Engineer: This site on a PqqD family protein from Chloroflexota mixes greasy side chains with charged ones. How does an antibody cover the former without stranding the latter?

The target is: MLKLRESIIVKSVGDEGIIVDMEKGQYISLNQTALEMIEAMRKSVDRKEVVLRLLDLMDVGRDTLEHDLNALCGRLIELDLVVEE

The starting Fv is: VH: EVQLQESGPSLVKPSQTLSLTCSVTGDSITSNGWSWIRKFPGNKLEYMGYIGPYGRTSYHPSLKSRISITRDTSKNQYYLQLNSVTTEDTATYYCARRGPGYWGQGTSVTVSS VL: DIVLTQSPATLSVTPGDSVSLSCRASQSISNVLHWYQQKSHESPRLLIKYATTLMSGIPSRFSGSGSGTDFTLSINSVETEDFGMYFCQQLQSSPKTFGGGTKLEIK

A model of the two together, with the target as the first chain:
Amino acid sequence: MLKLRESIIVKSVGDEGIIVDMEKGQYISLNQTALEMIEAMRKSVDRKEVVLRLLDLMDVGRDTLEHDLNALCGRLIELDLVVEE
Amino acid sequence: EVQLQESGPSLVKPSQTLSLTCSVTGDSITSNGWSWIRKFPGNKLEYMGYIGPYGRTSYHPSLKSRISITRDTSKNQYYLQLNSVTTEDTATYYCARRGPGYWGQGTSVTVSS
Amino acid sequence: DIVLTQSPATLSVTPGDSVSLSCRASQSISNVLHWYQQKSHESPRLLIKYATTLMSGIPSRFSGSGSGTDFTLSINSVETEDFGMYFCQQLQSSPKTFGGGTKLEIK
Repeated sequence: MLKLRESIIVKSVGDEGIIVDMEKGQYISLNQTALEMIEAMRKSVDRKEVVLRLLDLMDVGRDTLEHDLNALCGRLIELDLVVEE
Repeated sequence: EVQLQESGPSLVKPSQTLSLTCSVTGDSITSNGWSWIRKFPGNKLEYMGYIGPYGRTSYHPSLKSRISITRDTSKNQYYLQLNSVTTEDTATYYCARRGPGYWGQGTSVTVSS
Repeated sequence: DIVLTQSPATLSVTPGDSVSLSCRASQSISNVLHWYQQKSHESPRLLIKYATTLMSGIPSRFSGSGSGTDFTLSINSVETEDFGMYFCQQLQSSPKTFGGGTKLEIK
């Protein structure tokens, strides 16, 4: 399962969120949906639990949720913000 | 322990706005998602919408044009506004936490002249 | 919208009986179904999440089973405190929907 690197700080301000990579000095903006997904990833032991937690939290269908989660994970991998565990 | 308490008017006239408050104790409204659910005469339950831990809202499609869910994190409260009510909006209104499913006691609202 | 059909509408039993309540979905909802109990003049209480996971503080005489479209809430040896309404809710698809309920009443 993908986990955020320990050097990553996630903050929310109003409707927006920011990822701060303390090692690389990067700042990446997030919307509220991405913040909710990242929090679920932090609290879960595997992807199945992430999906179930998000279905319970968010008012979206499973197909839309899984599509959006895949897109977020792809961006996090591309930006080198996650590791496989 | 988490507790939710609904408050607001028990009688609203047709065409007016129904405004309800949910007061939350024992949990921060920024740590979970929170919903409004109503129970019509005859025991039919309807999920109305929710507000997420970061303020994102989502509404039942049939209500989207007249519903608003907002919050005040400093008061640990969230709110329902339902515009242009009719007698069909007569129901018991519940606030509820997503996840473990804590519900308030419910508040009865009658829409009548 | 996913329709949840609960049956029977009313179930009359004597304390000590074991019972099963049905919730059938109009399309697959995997295991994303919750069961609630609501007694007269009380708020609904979550009994079981994700079809089978018993919530903390709920007596072990309650259990849930099923996946896909057919779900069951079972109560082994009904107690007098168990009488009331039981609702299922699906969270697989938006809008989230509830079943019509089963009333469990004393015979």

Analyst: That balance is the problem. The site spans helical residues, including Leu55, Asp56 and Leu57, and a loop carrying Met58, Asp59 and Val60. Numbering is sequential within each chain. All structures and effects here are computed, so each verdict comes from a model's assessment of the interface, not an experiment. Each step is compared with the template, the best design so far.

Engineer: What do heavy p.Arg98Phe and light p.Ser94Val do?

Analyst: The pair is predicted to be beneficial and becomes the template. In CDR-H3, Arg98 hydrogen-bonds to the target's Asp56 backbone and touches Leu57, whereas Phe98 lies along Asp56 through Asp59. In CDR-L3, Val94 gives up serine's contacts with target Asp59 but keeps Val60. Nonpolar coverage may outweigh the lost hydrogen bonds, though neither mutation can be credited alone.

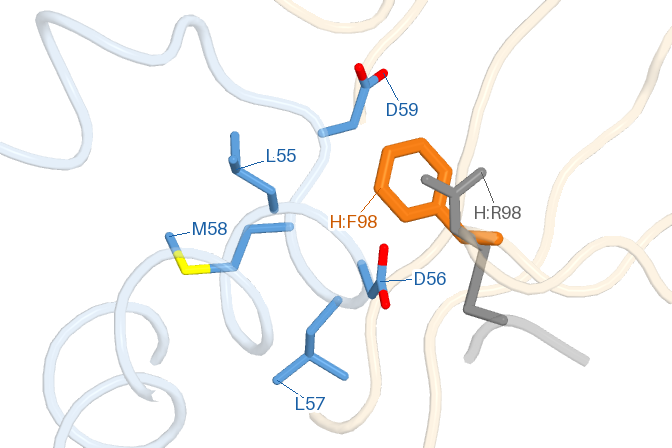
Heavy p.Arg98Phe beside target Leu55 to Asp59, with the old side chain gray, the new one orange and target residues blue. In every panel, a dashed line is a polar contact in that particular model; some don't hold up in repeat predictions, and the text doesn't count them.

Engineer: And light p.Asn31Glu with light p.Lys96Arg?

Analyst: This ranks higher, and both carry forward. Light Asn31 only grazes target Arg62, and Glu31 has no stable partner. Light Arg96 exchanges lysine's salt bridge to target Asp59 and bond to the Val60 backbone for a bond to the Leu55 backbone. These contacts don't explain the gain.

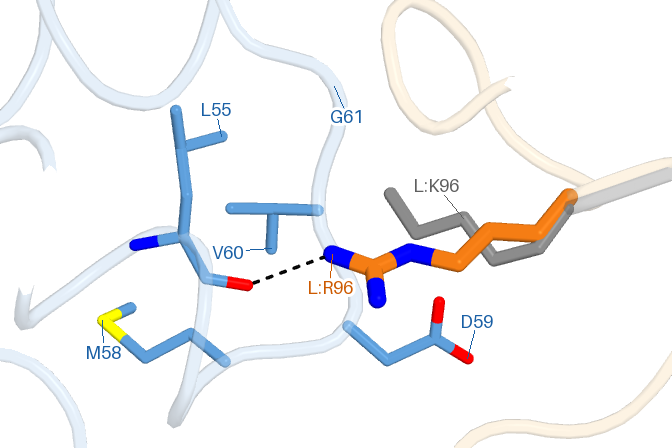
Light p.Lys96Arg near target Leu55 and Met58 to Gly61.

Engineer: Next, heavy p.Gly33Asn and heavy p.Phe98His?

Analyst: The predicted effect is strongly negative. No reliable binding pose emerges, so new contacts are unknown. In the template, Gly33 of CDR-H1 sits just at the edge of target Leu57. Asparagine might crowd that spot, and histidine is a more polar cover for Leu57 and Met58 than phenylalanine.

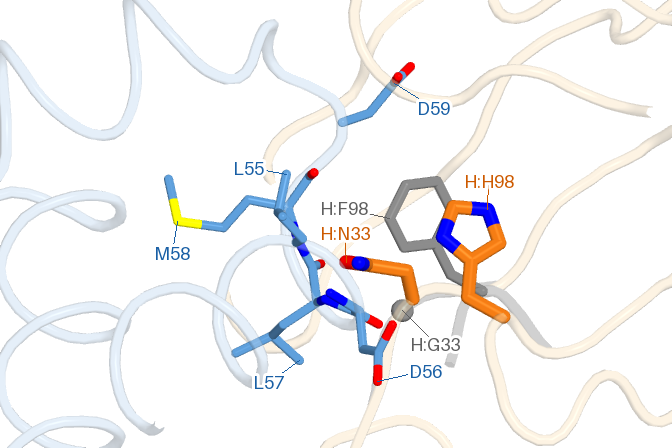
Heavy p.Phe98His and p.Gly33Asn overlaid on the template's pose, with target Leu55 to Asp59.

Engineer: How about heavy p.Gly33Gln with light p.Arg96Gly?

Analyst: They rank far lower, again without a trustworthy pose. Glutamine adds bulk near target Leu57, while glycine removes the side chain that bonds to the target's Leu55 backbone. Either could be responsible.

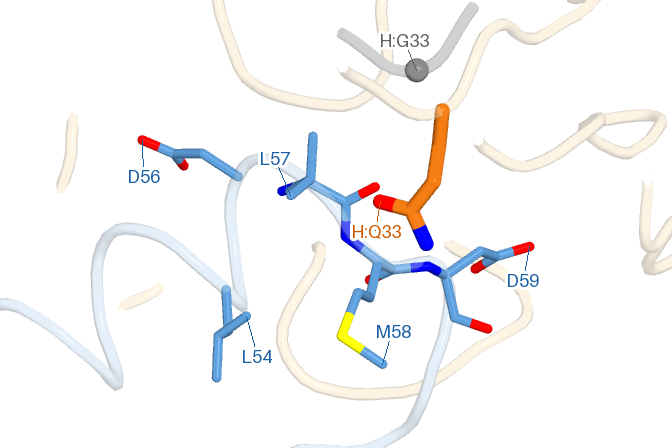
Heavy p.Gly33Gln overlaid on the template's pose, with target Leu54 and Asp56 to Asp59.

Engineer: What follows from heavy p.Tyr50Trp and light p.Val32Lys?

Analyst: The combination is predicted to be deleterious. Trp50 in CDR-H2 retains the bond to the target's Leu57 backbone but stops packing against that residue. Lys32 in CDR-L1 reaches target Leu55, yet brings positive charge close to Arg62, which may repel it. Heavy Arg56 also loses its salt bridge to target Glu36.

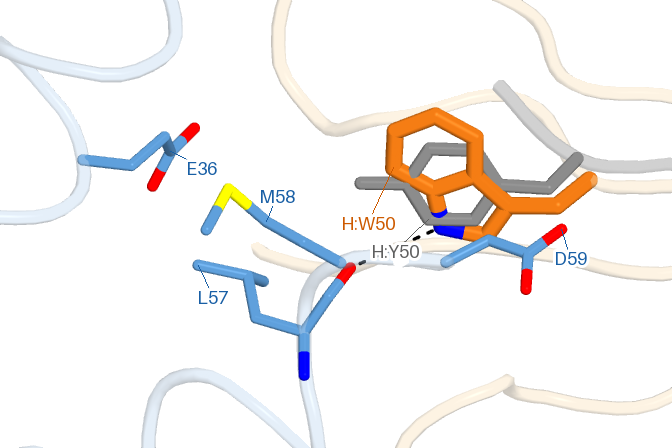
Heavy p.Tyr50Trp with target Glu36 and Leu57 to Asp59.

Engineer: Suppose we take heavy p.Phe98Arg and light p.Val94Ser?

Analyst: That ranks much lower. The model cannot place the antibody with confidence. Both starting residues return, replacing the nonpolar side chains that cover target Asp56 through Val60, which supports the value of that pair without separating its members.

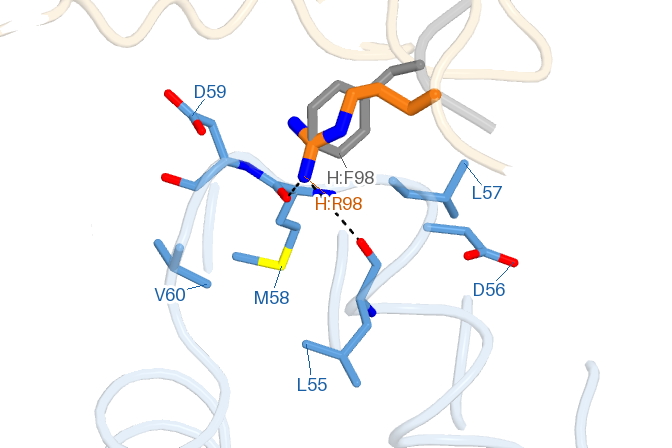
Heavy p.Phe98Arg with target Leu55 to Val60.

Engineer: And heavy p.Tyr50Phe with light p.Val32Ile?

Analyst: Here the predicted effect is negative. Heavy Phe50 still lies against target Leu57, Met58 and Asp59, but has no hydroxyl to bond to the Leu57 backbone. Light Ile32 adds target Leu55 to its Arg62 contact, while heavy Pro53 loses Glu36 and Leu57. The missing hydroxyl is a plausible cost, though it isn't isolated.

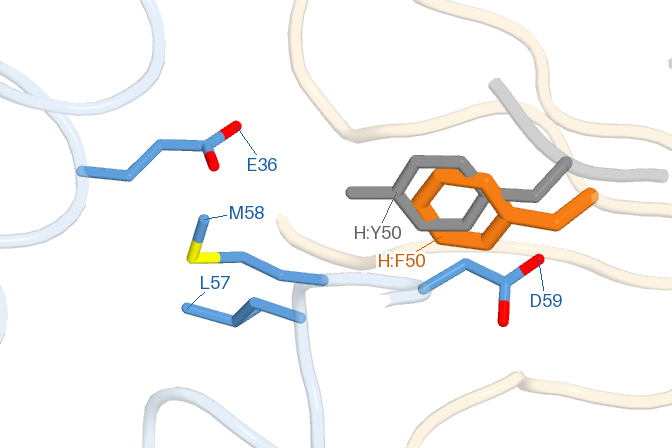
Heavy p.Tyr50Phe with target Glu36 and Leu57 to Asp59.

Engineer: What about light p.Val32Leu?

Analyst: It is predicted to be beneficial and joins the template. Valine touches only target Arg62, while leucine bridges Leu55 and Arg62. Light Ser30 and Gln92 gain hydrogen bonds to Arg62, although light Tyr50 leaves Leu55. Lysine and isoleucine reach the same two residues, so leucine's advantage may lie in its shape and neutrality, or in keeping heavy Tyr50 intact.

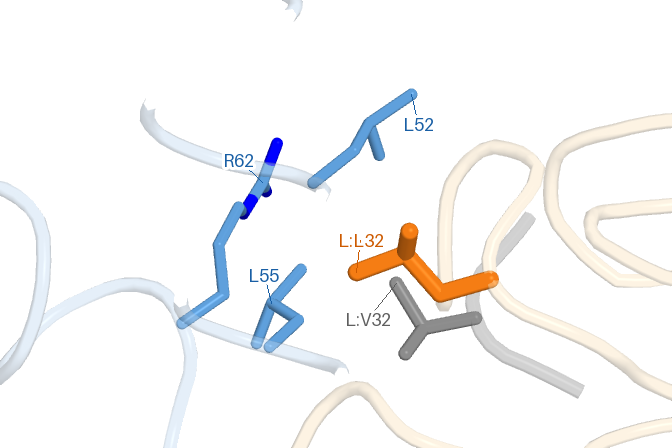
Light p.Val32Leu among target Leu52, Leu55 and Arg62.

Engineer: Now heavy p.Gly33Ala and heavy p.Pro53Arg?

Analyst: They are predicted to be neutral, so the template stays. Ala33 settles against target Leu57, suggesting room for a methyl group. Arg53 in CDR-H2 keeps proline's Leu57 contact and forms a salt bridge to target Glu36, but also approaches the like-charged Lys43. Attraction and repulsion may cancel.

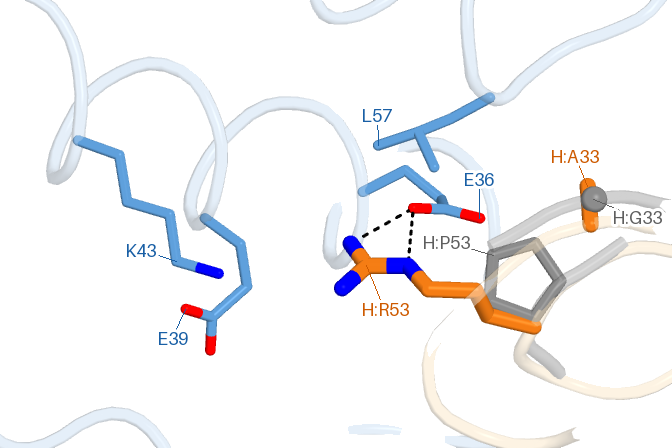
Heavy p.Pro53Arg and p.Gly33Ala with target Glu36, Glu39, Lys43 and Leu57.

Engineer: How do heavy p.Arg56Leu and heavy p.Phe98Tyr fare?

Analyst: They rank far below the template. Leu56 in CDR-H2 loses arginine's hydrogen bond to target Thr33 and finds no lasting replacement. Tyr98 gains a bond to target Asp59 but leaves Asp56, and neighbouring heavy Gly99 loses its backbone bond there. The hydroxyl may shift the loop, though losing arginine could matter as much.

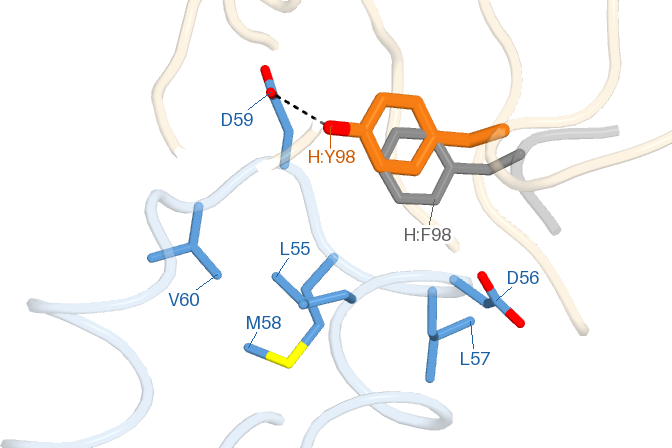
Heavy p.Phe98Tyr with target Leu55 to Val60.

Engineer: And heavy p.Gly33Thr with heavy p.Pro100Leu?

Analyst: The pair is predicted to be strongly deleterious. No dependable pose is found. Threonine puts a branched side chain near target Leu57, and leucine replaces a proline that rests on target Asp56 and probably stiffens CDR-H3.

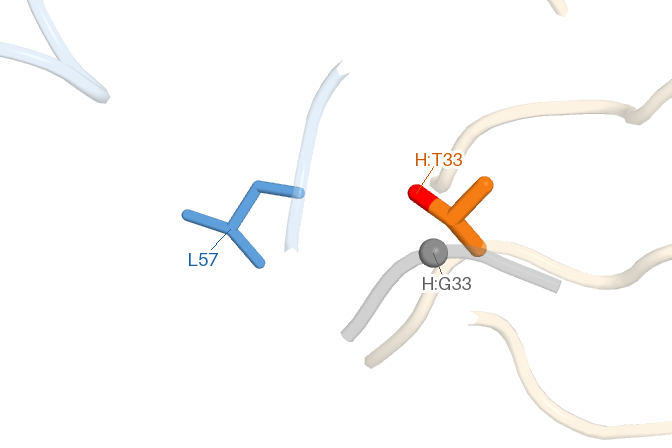
Heavy p.Gly33Thr beside target Leu57.

Engineer: What does heavy p.Pro53Gly do?

Analyst: Its predicted effect is negligible, and it is not kept. Proline's contacts with target Glu36 and Leu57 vanish, and heavy Tyr54 leaves Leu35, while light Arg96 gains a bond to the Met58 backbone. Proline's packing seems dispensable.

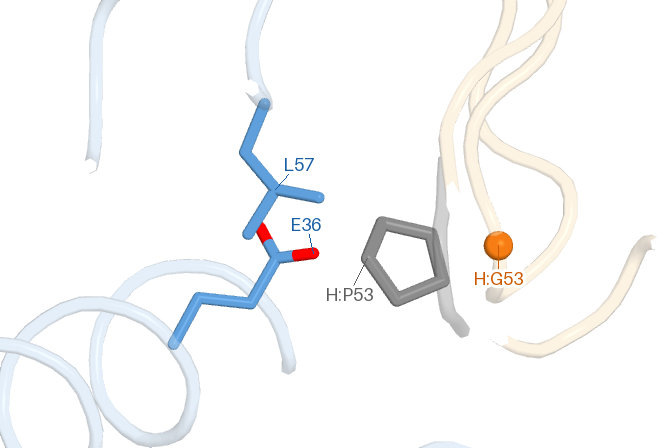
Heavy p.Pro53Gly with target Glu36 and Leu57.

Engineer: Then heavy p.Tyr54Ile and light p.Leu32Tyr?

Analyst: The result ranks much lower. Tyr54 in CDR-H2 covers target Gln32, Leu35 and Glu36, with a backbone hydrogen bond to Gln32. Ile54 touches only Asp15 and Gln32. Light Tyr32 keeps leucine's partners, and the light chain gains polar contacts, including a salt bridge from Glu31 to target Lys48. Lost coverage of the helix may outweigh these, or the larger light-chain ring may fit poorly.

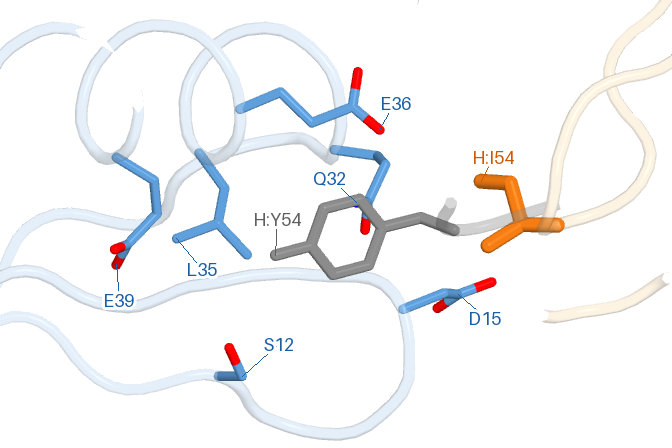
Heavy p.Tyr54Ile with target Ser12, Asp15, Gln32, Leu35, Glu36 and Glu39.

Engineer: What of heavy p.Gly33Thr with heavy p.Gly99His?

Analyst: The predicted effect is sharply negative. The pose is too uncertain to read. Gly99 bonds backbone to backbone with target Asp56, a close approach that histidine might obstruct. Every variant with a residue larger than alanine at heavy 33 fares badly, which suggests crowding near target Leu57, but each also carries another mutation.

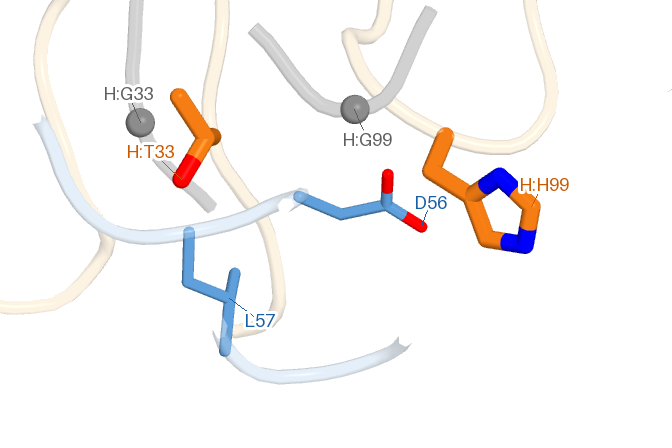
Heavy p.Gly99His and p.Gly33Thr with target Asp56 and Leu57.

Engineer: And light p.Gln92His?

Analyst: It ranks about level, leaving the template unchanged. Histidine reproduces glutamine's packing and its backbone and side-chain hydrogen bonds with target Arg62, so either polar residue appears to serve.

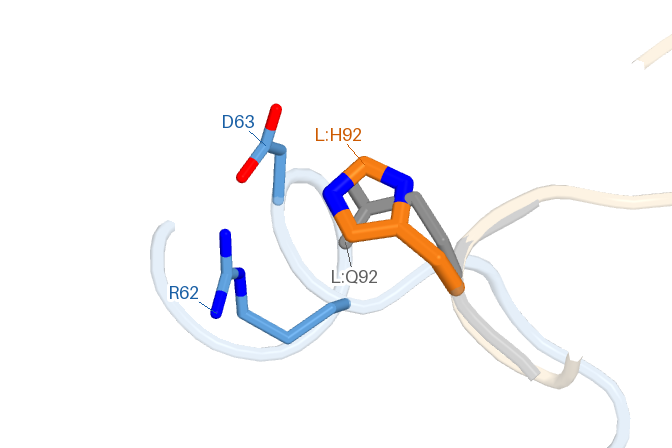
Light p.Gln92His with target Arg62 and Asp63.

Engineer: Which design is best overall?

Analyst: The one combining heavy p.Arg98Phe with light p.Asn31Glu, p.Val32Leu, p.Ser94Val and p.Lys96Arg. It ranks far above the start, with a moderately confident predicted interface, though whether it really binds is unknown.

Its sequence is: VH: EVQLQESGPSLVKPSQTLSLTCSVTGDSITSNGWSWIRKFPGNKLEYMGYIGPYGRTSYHPSLKSRISITRDTSKNQYYLQLNSVTTEDTATYYCARFGPGYWGQGTSVTVSS VL: DIVLTQSPATLSVTPGDSVSLSCRASQSISELLHWYQQKSHESPRLLIKYATTLMSGIPSRFSGSGSGTDFTLSINSVETEDFGMYFCQQLQSVPRTFGGGTKLEIK

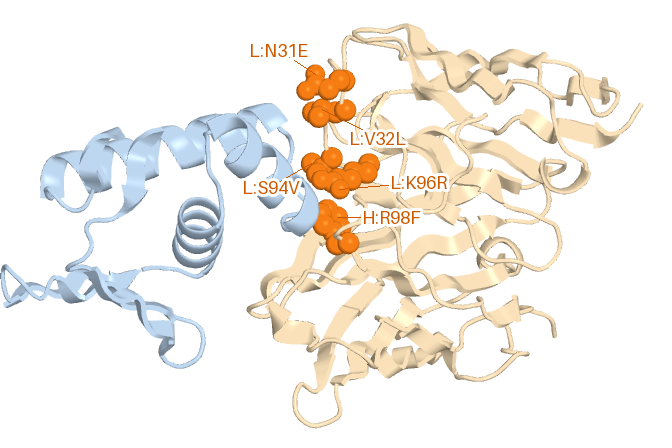
The whole final complex, with the target pale blue, the binder pale orange and side chains that differ from the start as orange spheres.

Engineer: So what does this target want?

Analyst: The predictions favor nonpolar cover from target Leu55 to Val60: phenylalanine at heavy 98, valine at light 94 and leucine at light 32. Hydrogen bonds accompany that cover. Heavy Tyr50, heavy Gly99 and light Arg96 engage the target's backbone, heavy Tyr47 and Ser58 meet Asp59, and light Ser30 and a polar residue at light 92 hold Arg62. Heavy Tyr54 and Arg56 attend to the helix around target Gln32 and Thr33, while heavy 53 is tolerant.

The predictions disfavor anything larger than alanine at heavy 33, more polar replacements for heavy Phe98, positive charge at light 32, and replacing heavy Tyr50, Tyr54, Gly99 or Pro100. These cautions come from paired mutations, so each remains an inference.